A tryptophan on one of the target's helices is the landmark of this site, with prolines and arginines around it and a second tryptophan in a loop. The target is an S26 family signal peptidase from Alphaproteobacteria, possibly a single domain of it, and the binder is a 73-residue minibinder. Every structure and every change in binding here is computed, not measured.

Target sequence: MSRRPFIALALGGVGCALLAWRPAPPRLMWNTTSSVPIGAYWLRPPGALRVGDIVAVDPPPPVARWLATRGLLPAGVPLLKPVAGLPGQVVCRTRDLVTIDGQPIGQARQRDRLGRPLPRWSGCHRLAQDELFLMNAQAPASFDGRYFGVTRRADVLARAERLGASGDDGLRAGGRP

Starting binder: MSEHMKELEKIRKKVKENPENAEKYKKELEELAEKIIKEIDGVKDYGGGTGRRLIDEYFDVLALINEVEEIIQ

In silico complex, binder last:
């Protein structure tokens, strides 16, 4: 019995496995929220995440509905947020102050722009292996984990990279003469 | 279904049936939102799941408030 049928089956099996394992192609996304810089983002597989990485996430359904009714994020559009906390870290909120491992990272507001109270959760939580904390300390108006709590890793769709973020786009907002 | 979500659905039905009373129902929704916020403030162990449920319920109430505001306009 020749080896040719086995080789053909093996090559066919490897071909199908390679196609099934091919990483999803990167996608472009335009961010219109205030939580991260406005602009086009290149979406990549999330891989190993680090503090400071921007991720595209599915917001919890009630949050998604609320954002859509405010015109802040259309239905079905992922939320872009930076990672502030990783598994094993301890996230605390004491009144308005948010800390990670005892280090202050920012404050929550008590009310939104329309004067409605924002959630004021309190206490401490150690992030489980399937949890992240998303918060942009640089954006006081960002609607992120300081209000809606931890994010499940399964809800992270992608890691997002801003197009032209390295300064070679030449005309960042701060660089215009 | 929690008591808050039962109340929310009751108000949602009133809005559908009597949109001319939208200002009144907006005030009822704001009272419900305030009640939920006070309960969130009382949660001592945020990671225990009650805090997450209450936060989700709060945003459902806010979403209906936004819809009612569009009817008023």
């Amino acid at each position: 019995m020749s080896r040719r049928p086995f080789i053909a089956l093996a090559l066919g099996g490897v071909g199908c496995a390679l196609l099934a394992w091919r990483p999803a192609p990167p996608r472009l996304m335009w961010n219109t929220t205030s939580s991260v810089p406005i602009g086009a983002y290149w979406l990549r597989p999330p891989g190993a995440l680090r503090v400071g990485d921007i991720v595209a996430v599915d917001p919890p359904p009630p949050v998604a509905r609320w954002l859509a009714t405010r015109g802040l994020l259309p239905a079905g559009v992922p939320l872009l947020k930076p990672v502030a906390g990783l598994p094993g870290q301890v996230v605390c909120r004491t009144r308005d102050l948010v800390t990670i491992d005892g280090q202050p990272i920012g404050q929550a507001r008590q009310r939104d722009r329309l004067g409605r109270p924002l959630p004021r959760w309190s206490g401490c939580h150690r992030l489980a292996q399937d949890e992240l904390f998303l918060m942009n300390a640089q954006a006081p108006a960002s609607f992120d984990g300081r209000y809606f709590g931890v994010t499940r890793r399964a809800d992270v769709l992608a890691r997002a990279e801003r197009l032209g973020a390295s300064g070679d786009d030449g005309l960042r907002a701060g660089g215009r003469p | 279904m929690s008591e808050h979500m039962k109340e929310l659905e009751k108000i949602r039905k009133k809005v559908k049936e009597n949109p001319e009373n939208a200002e009144k129902y907006k005030k009822e929704l704001e009272e419900l939102a305030e009640k939920i916020i006070k309960e969130i403030d009382g949660v001592k162990d945020y990671g225990g799941g009650t805090g997450r449920r209450l936060i989700d319920e709060y945003f459902d109430v806010l979403a209906l408030i936004n819809e009612v505001e569009e009817i008023i306009q």

At the outset, the binder's third helix lies against the target's P62, W66 and P119, while its second helix and the following loop meet R120 and W121. Each new design is compared with the working design, the best one so far.

Q: Take I to V at position 65, a third-helix residue with no steady target contact. Does this help or harm binding?

A: It is predicted to help, and V65 enters the working design. The valine only grazes the target's R116, so the contacts do not explain the gain.

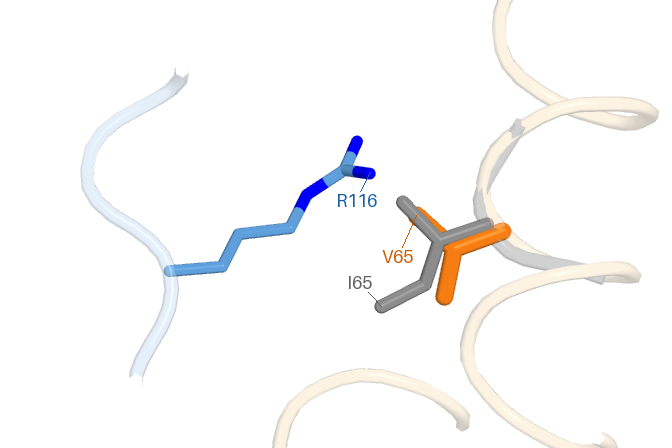
I to V at binder position 65, near R116, with the old side chain gray, the new one orange and target residues blue. Only one of the repeated predictions is pictured each time, with dashes for its possible hydrogen bonds; the text follows the consensus of the predictions, so the two can differ.

Q: On the same helix, change D to Y at position 56 and D to E at position 60. Both aspartates rest on the target's P62, and D60 forms a salt bridge with R65. What is the impact?

A: Strongly positive, by prediction, and both mutations are carried forward. Y56 spreads across the target's P60, P62 and V63, while E60 keeps the contacts D60 had. The binder's R52 also gains a salt bridge with E131. An aromatic ring plausibly suits this nonpolar patch better than a carboxylate, though the credit belongs to the pair.

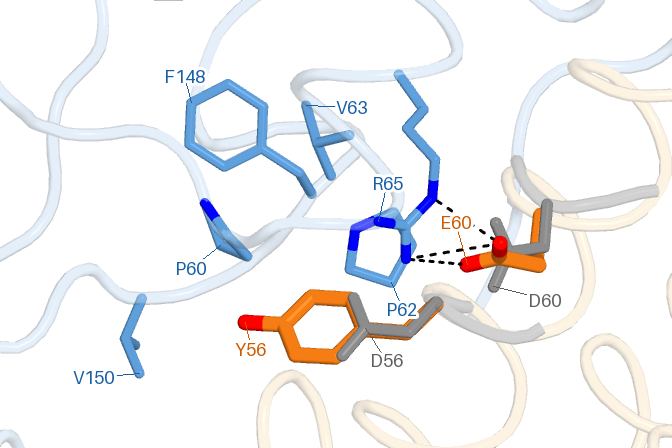
D to Y at 56 and D to E at 60, with the target's P60, P62, V63 and R65.

Q: Swap I to V at position 40 and N to Y at position 66. I40, on the second helix, brushes the target's P119, R120 and W121. N66, on the third, hydrogen-bonds to T69 and R116 and packs against T69 and R70. Does the binder hold on differently?

A: Yes, its predicted hold is far weaker. V40 only skims R120. Y66 lies against the target's W66, T69, R70 and L114 and hydrogen-bonds to D112. Losing the asparagine's hydrogen bonds may outweigh that packing, but either mutation could be responsible.

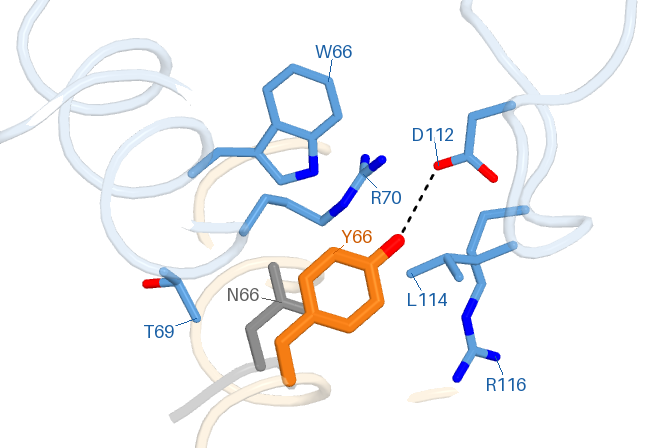
N to Y at 66, with the target's W66, T69, R70, D112, L114 and R116.

Q: What happens with Y to F at position 56 and F to Y at position 59? Y56 covers the target's P60, P62 and V63, and F59, also on the third helix, sits against W66, P119 and F143.

A: Predicted binding deteriorates sharply. F56 keeps the same partners, while Y59 adds P62, V63 and F148 and hydrogen-bonds to the backbone of Y147. The binder's R52 loses E131 and approaches the like-charged R152. Burying a hydroxyl in a nonpolar pocket may be costly, though the one removed at 56 could matter too.

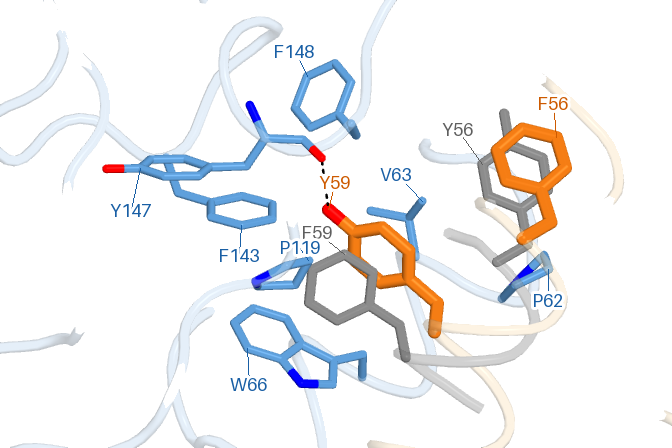
F to Y at 59 and Y to F at 56, with the target's P62, V63, W66, P119, F143, Y147 and F148.

Q: How should F to Q at position 59 rank, replacing the ring that meets the target's W66, P119 and F143?

A: Far below the working design in predicted binding. No reliable bound arrangement emerges. A flexible, polar amide is probably a poor substitute for a ring among these hydrophobic residues.

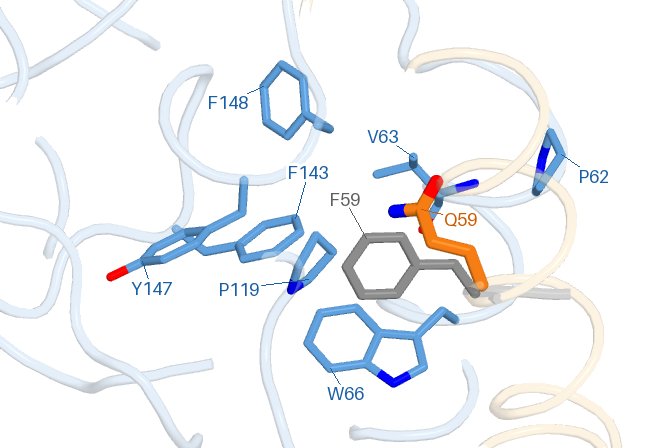
F to Q at 59, laid onto the earlier design's pose, with the target's W66, P119 and F143.

Q: R52, on the third helix, pairs with the target's E131. Does R to F at position 52 help or harm?

A: It is predicted to do great harm. F52 packs against the target's H125, G149 and V150, but the salt bridge is gone, and the binder's I37, I55 and Y58 lose contacts with P117 or P119. A wholly nonpolar ring may be ill suited to this partly charged spot.

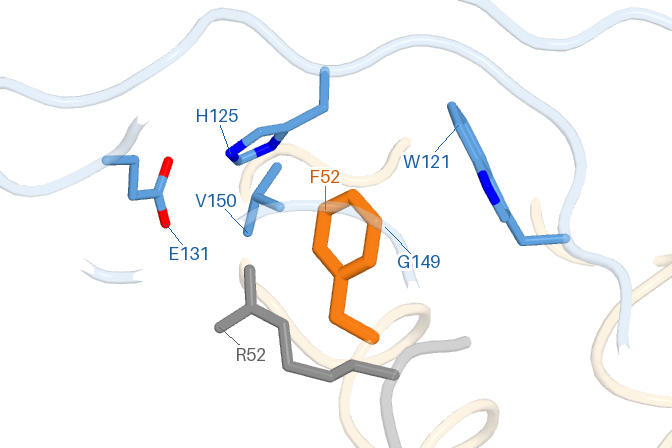
R to F at 52, with the target's H125, E131, G149 and V150.

Q: Consider E to M at position 60 with N to D at position 66. E60 touches the target's P62 and pairs with R65, while N66 hydrogen-bonds to T69 and R116 and rests on R70. How would you describe the effect?

A: Strongly negative, the prediction says, and the binder cannot be placed with confidence. Methionine cannot form a salt bridge, and aspartate cannot donate a side-chain hydrogen bond. Either loss might be responsible.

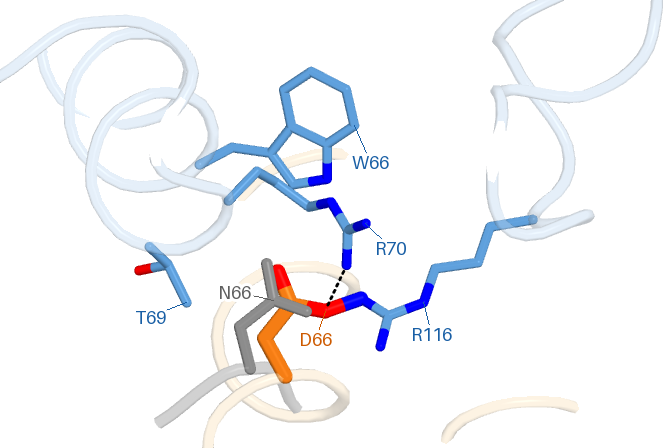
N to D at 66, with the target's W66, T69, R70 and R116.

Q: Make R to Y at position 52 and L to N at position 62. R52 pairs with the target's E131, and L62, farther along the helix, packs against W66 and R116. Does the grip change?

A: Not really. It is predicted to be about the same, and the working design stands. Y52 lies on the target's G149 and V150, while N62 keeps only a light touch on W66 and R116. The salt bridge therefore seems dispensable here. Tyrosine's hydroxyl may make it more tolerable than phenylalanine, but the second mutation clouds that comparison.

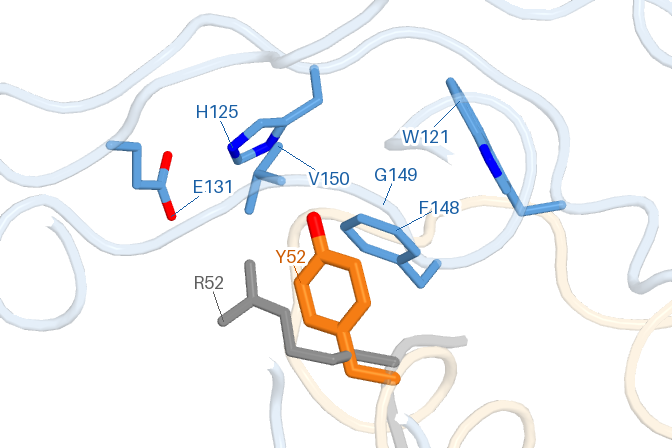
R to Y at 52, with the target's E131, G149 and V150.

Q: The binder's A63, on the third helix, sits against the target's R65 and W66. What does A to V at position 63 do?

A: Predicted binding deteriorates. The valine meets the same residues, while the binder's Y56 loses the target's V63 and Y58 loses P117. A branched side chain may nudge the helix out of its seat, and valine also favors helices less than alanine does.

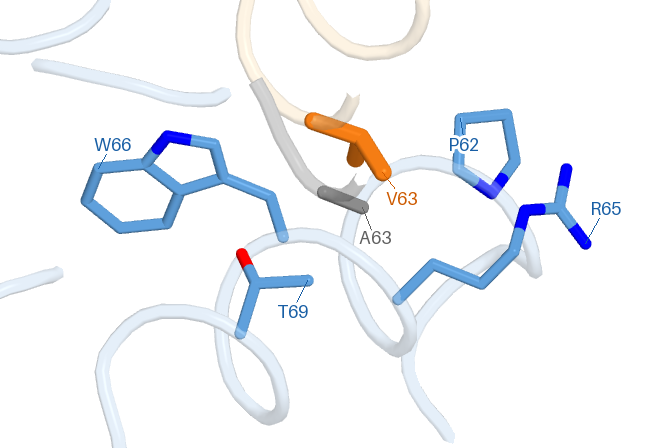
A to V at 63, with the target's P62, R65, W66 and T69.

Q: Y46, in the loop before the binder's third helix, rests on the target's W121. Where does Y to M at position 46 rank?

A: Below the working design, by prediction. M46 keeps W121 and also reaches G149 and V150, so lost contact does not explain the decline. A long, flexible side chain may cost more to pin down than it returns.

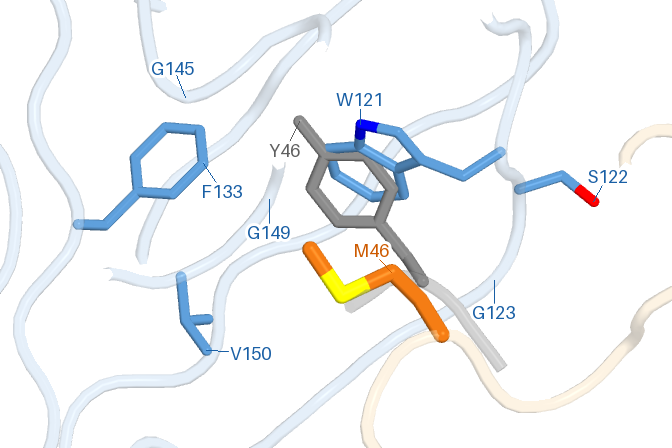
Y to M at 46, with the target's W121, G149 and V150.

Q: Does A to F at position 63, facing the target's R65 and W66, help or harm?

A: It harms predicted binding severely, leaving no convincing model of the complex. The ring is probably too large for the space between the binder and target helices.

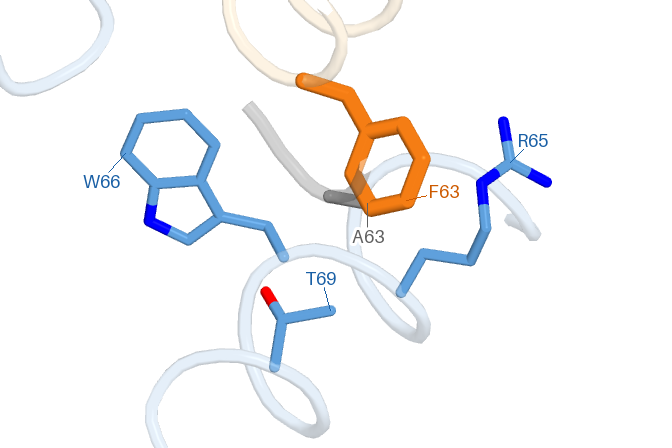
A to F at 63, with the target's R65, W66 and T69.

Q: What is the impact of V to L at position 43 with F to W at position 59? V43, in the loop, grazes the target's S122, and F59 meets W66, P119 and F143.

A: Negligible, by prediction, so neither is kept. L43 has no lasting contact, while W59 adds the target's P62, V63 and F148. The binder shifts, gaining contacts with R120 and S122 as its I55 leaves P119 and W121. The pocket seems able to take a larger aromatic side chain, with gains and losses perhaps cancelling.

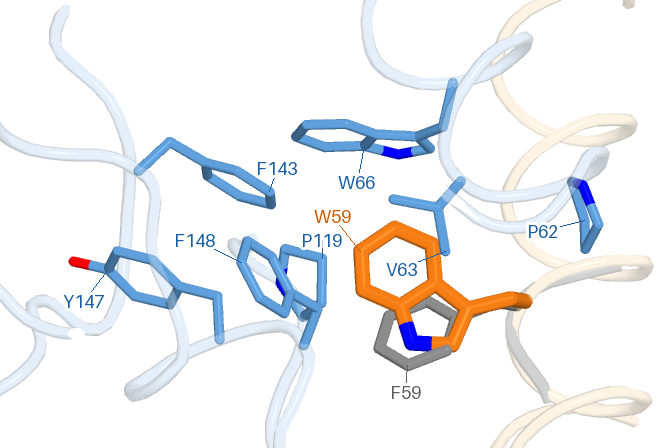
F to W at 59, with the old binder laid onto the new pose and the target's P62, V63, W66, P119, F143 and F148.

Q: With Y to A at position 46, replacing the loop residue that leans on the target's W121, does the binder hold on differently?

A: Yes, it is predicted to hold better, and A46 joins the working design. It touches the target's W121, G123 and C124 and forms a backbone-to-backbone hydrogen bond with C124. The binder's D41 also gains a hydrogen bond to S122. A small side chain probably lets the loop approach the target's strand more closely than tyrosine or methionine allows.

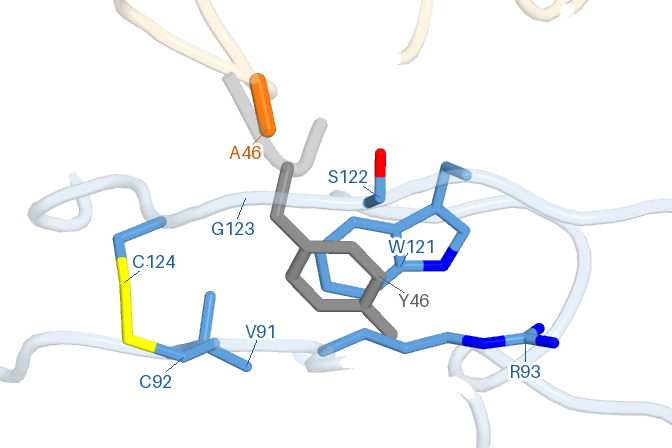
Y to A at 46, with the target's W121, S122, G123 and C124.

Q: What happens with Y to V at position 56, where the ring spans the target's P60, P62 and V63?

A: Predicted binding falls steeply. V56 reaches only P62, and the binder's A46 loses G123 and C124, backbone bond included. Valine, like the original aspartate, appears too short to cover the patch.

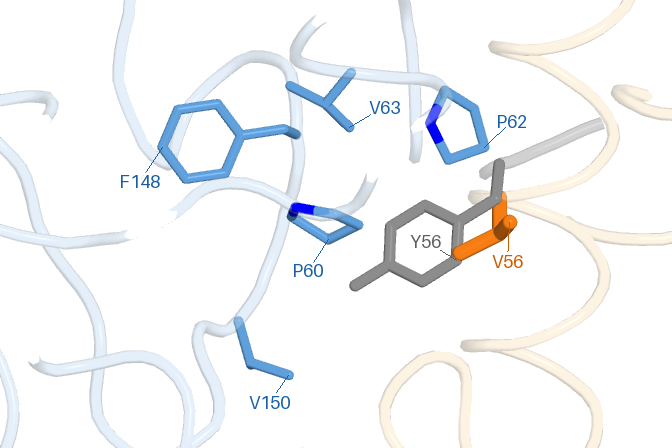
Y to V at 56, with the target's P60, P62 and V63.

Q: Combine D to N at position 41 with A to H at position 63. D41, on the second helix, pairs with the target's R120 and hydrogen-bonds to S122, while A63 touches W66. How does this design rank?

A: Far below the working design in the predictions. N41 merely brushes S122. H63 leaves W66, meets R65 and hydrogen-bonds to T69, and the binder's A46 comes away from C124. Both the lost charge and the added bulk are plausible causes.

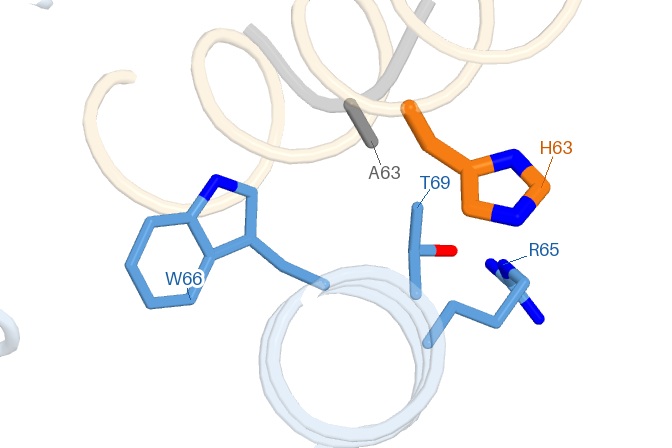
A to H at 63, with the target's R65, W66 and T69.

Q: Try I to W at position 37 and A to W at position 63. I37, on the second helix, rests on the target's R120, and A63 on W66. Help or harm?

A: The predicted harm is large. W37 adds the target's W121, and W63 packs against R65, W66 and T69, hydrogen-bonding to the last. Meanwhile the binder's N66 loses T69 and D41 loses its salt bridge. Crowding at 63 would fit the earlier designs, although W37 may contribute.

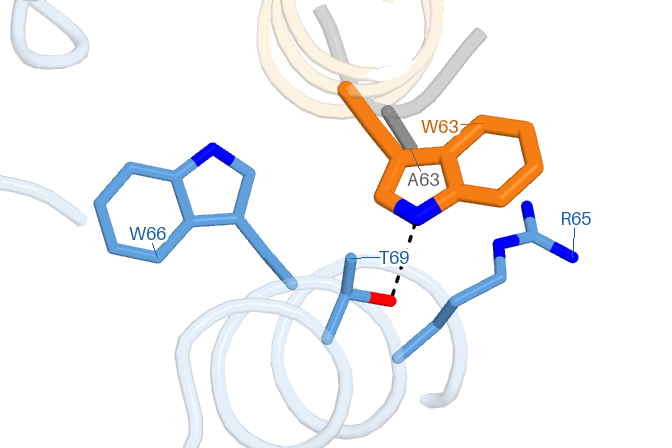
A to W at 63, with the target's R65, W66 and T69.

Q: In the loop, K44 grazes the target's C124 and D45 hydrogen-bonds to H125. What is the effect of K to L at position 44 with D to E at position 45?

A: Strongly negative, as modelled. L44 settles on the target's R120 and S122, E45 finds no steady partner, and the binder shifts, its second helix losing contacts with R120, W121 and S122. The loop's fit seems sensitive, though the mutations cannot be judged separately.

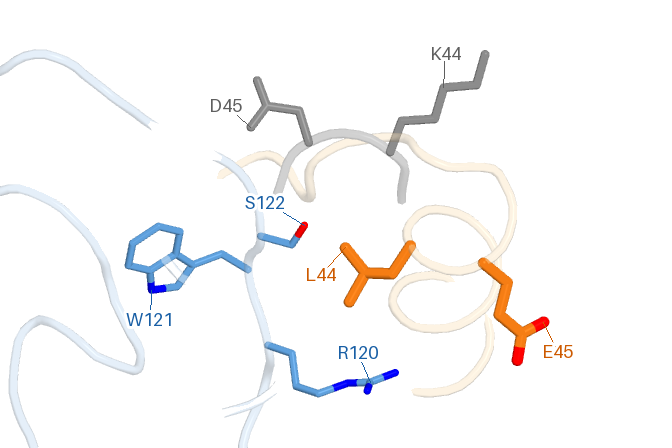
K to L at 44 and D to E at 45, with the old binder laid onto the new pose and the target's R120, W121 and S122.

Q: Does A to L at position 63, against the target's W66, change the binder's hold?

A: Yes, the predicted hold weakens. L63 extends to the target's R65 and T69, while the binder's N66 loses its packing and hydrogen bond with T69. Leucine is comfortable in helices, so size is the likelier problem.

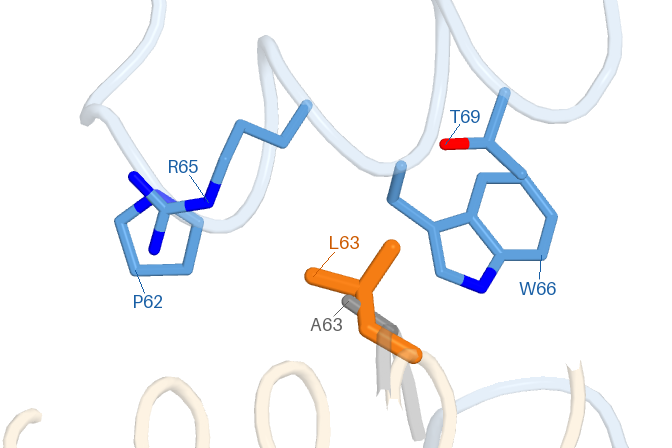
A to L at 63, with the target's P62, R65, W66 and T69.

The best design overall carries Y to A at position 46, D to Y at position 56, D to E at position 60 and I to V at position 65. It is predicted to bind far better than the starting design, and its interface is modelled with confidence.

Final binder: MSEHMKELEKIRKKVKENPENAEKYKKELEELAEKIIKEIDGVKDAGGGTGRRLIYEYFEVLALVNEVEEIIQ

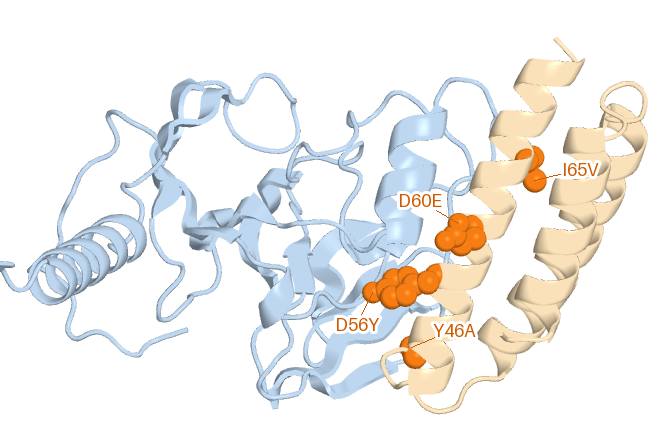
The final complex, with the target pale blue, the binder pale orange and side chains that differ from the start as orange spheres.

What does this target want? The predictions favor an aromatic core on the binder's third helix: phenylalanine at 59 in the pocket formed by the target's W66, P119 and F143, and tyrosine at 56 across P60, P62 and V63. Tryptophan at 59 appears tolerable. They favor alanine at 63, against the target's W66, and at 46, where the backbone can bond to C124.

Around that core, the best design keeps polar partners: D41 for the target's R120 and S122, D45 for H125, E60 for R65, and N66 for T69 and R70. These were changed only in pairs, so their individual worth is uncertain. Arginine serves at 52, though tyrosine may do as well.

The predictions disfavor glutamine at 59, a short side chain at 56, phenylalanine at 52, methionine at 46, and every larger residue tried at 63. Added contacts often accompany weaker predicted binding here, so judge a side chain by its fit and by what its neighbors give up.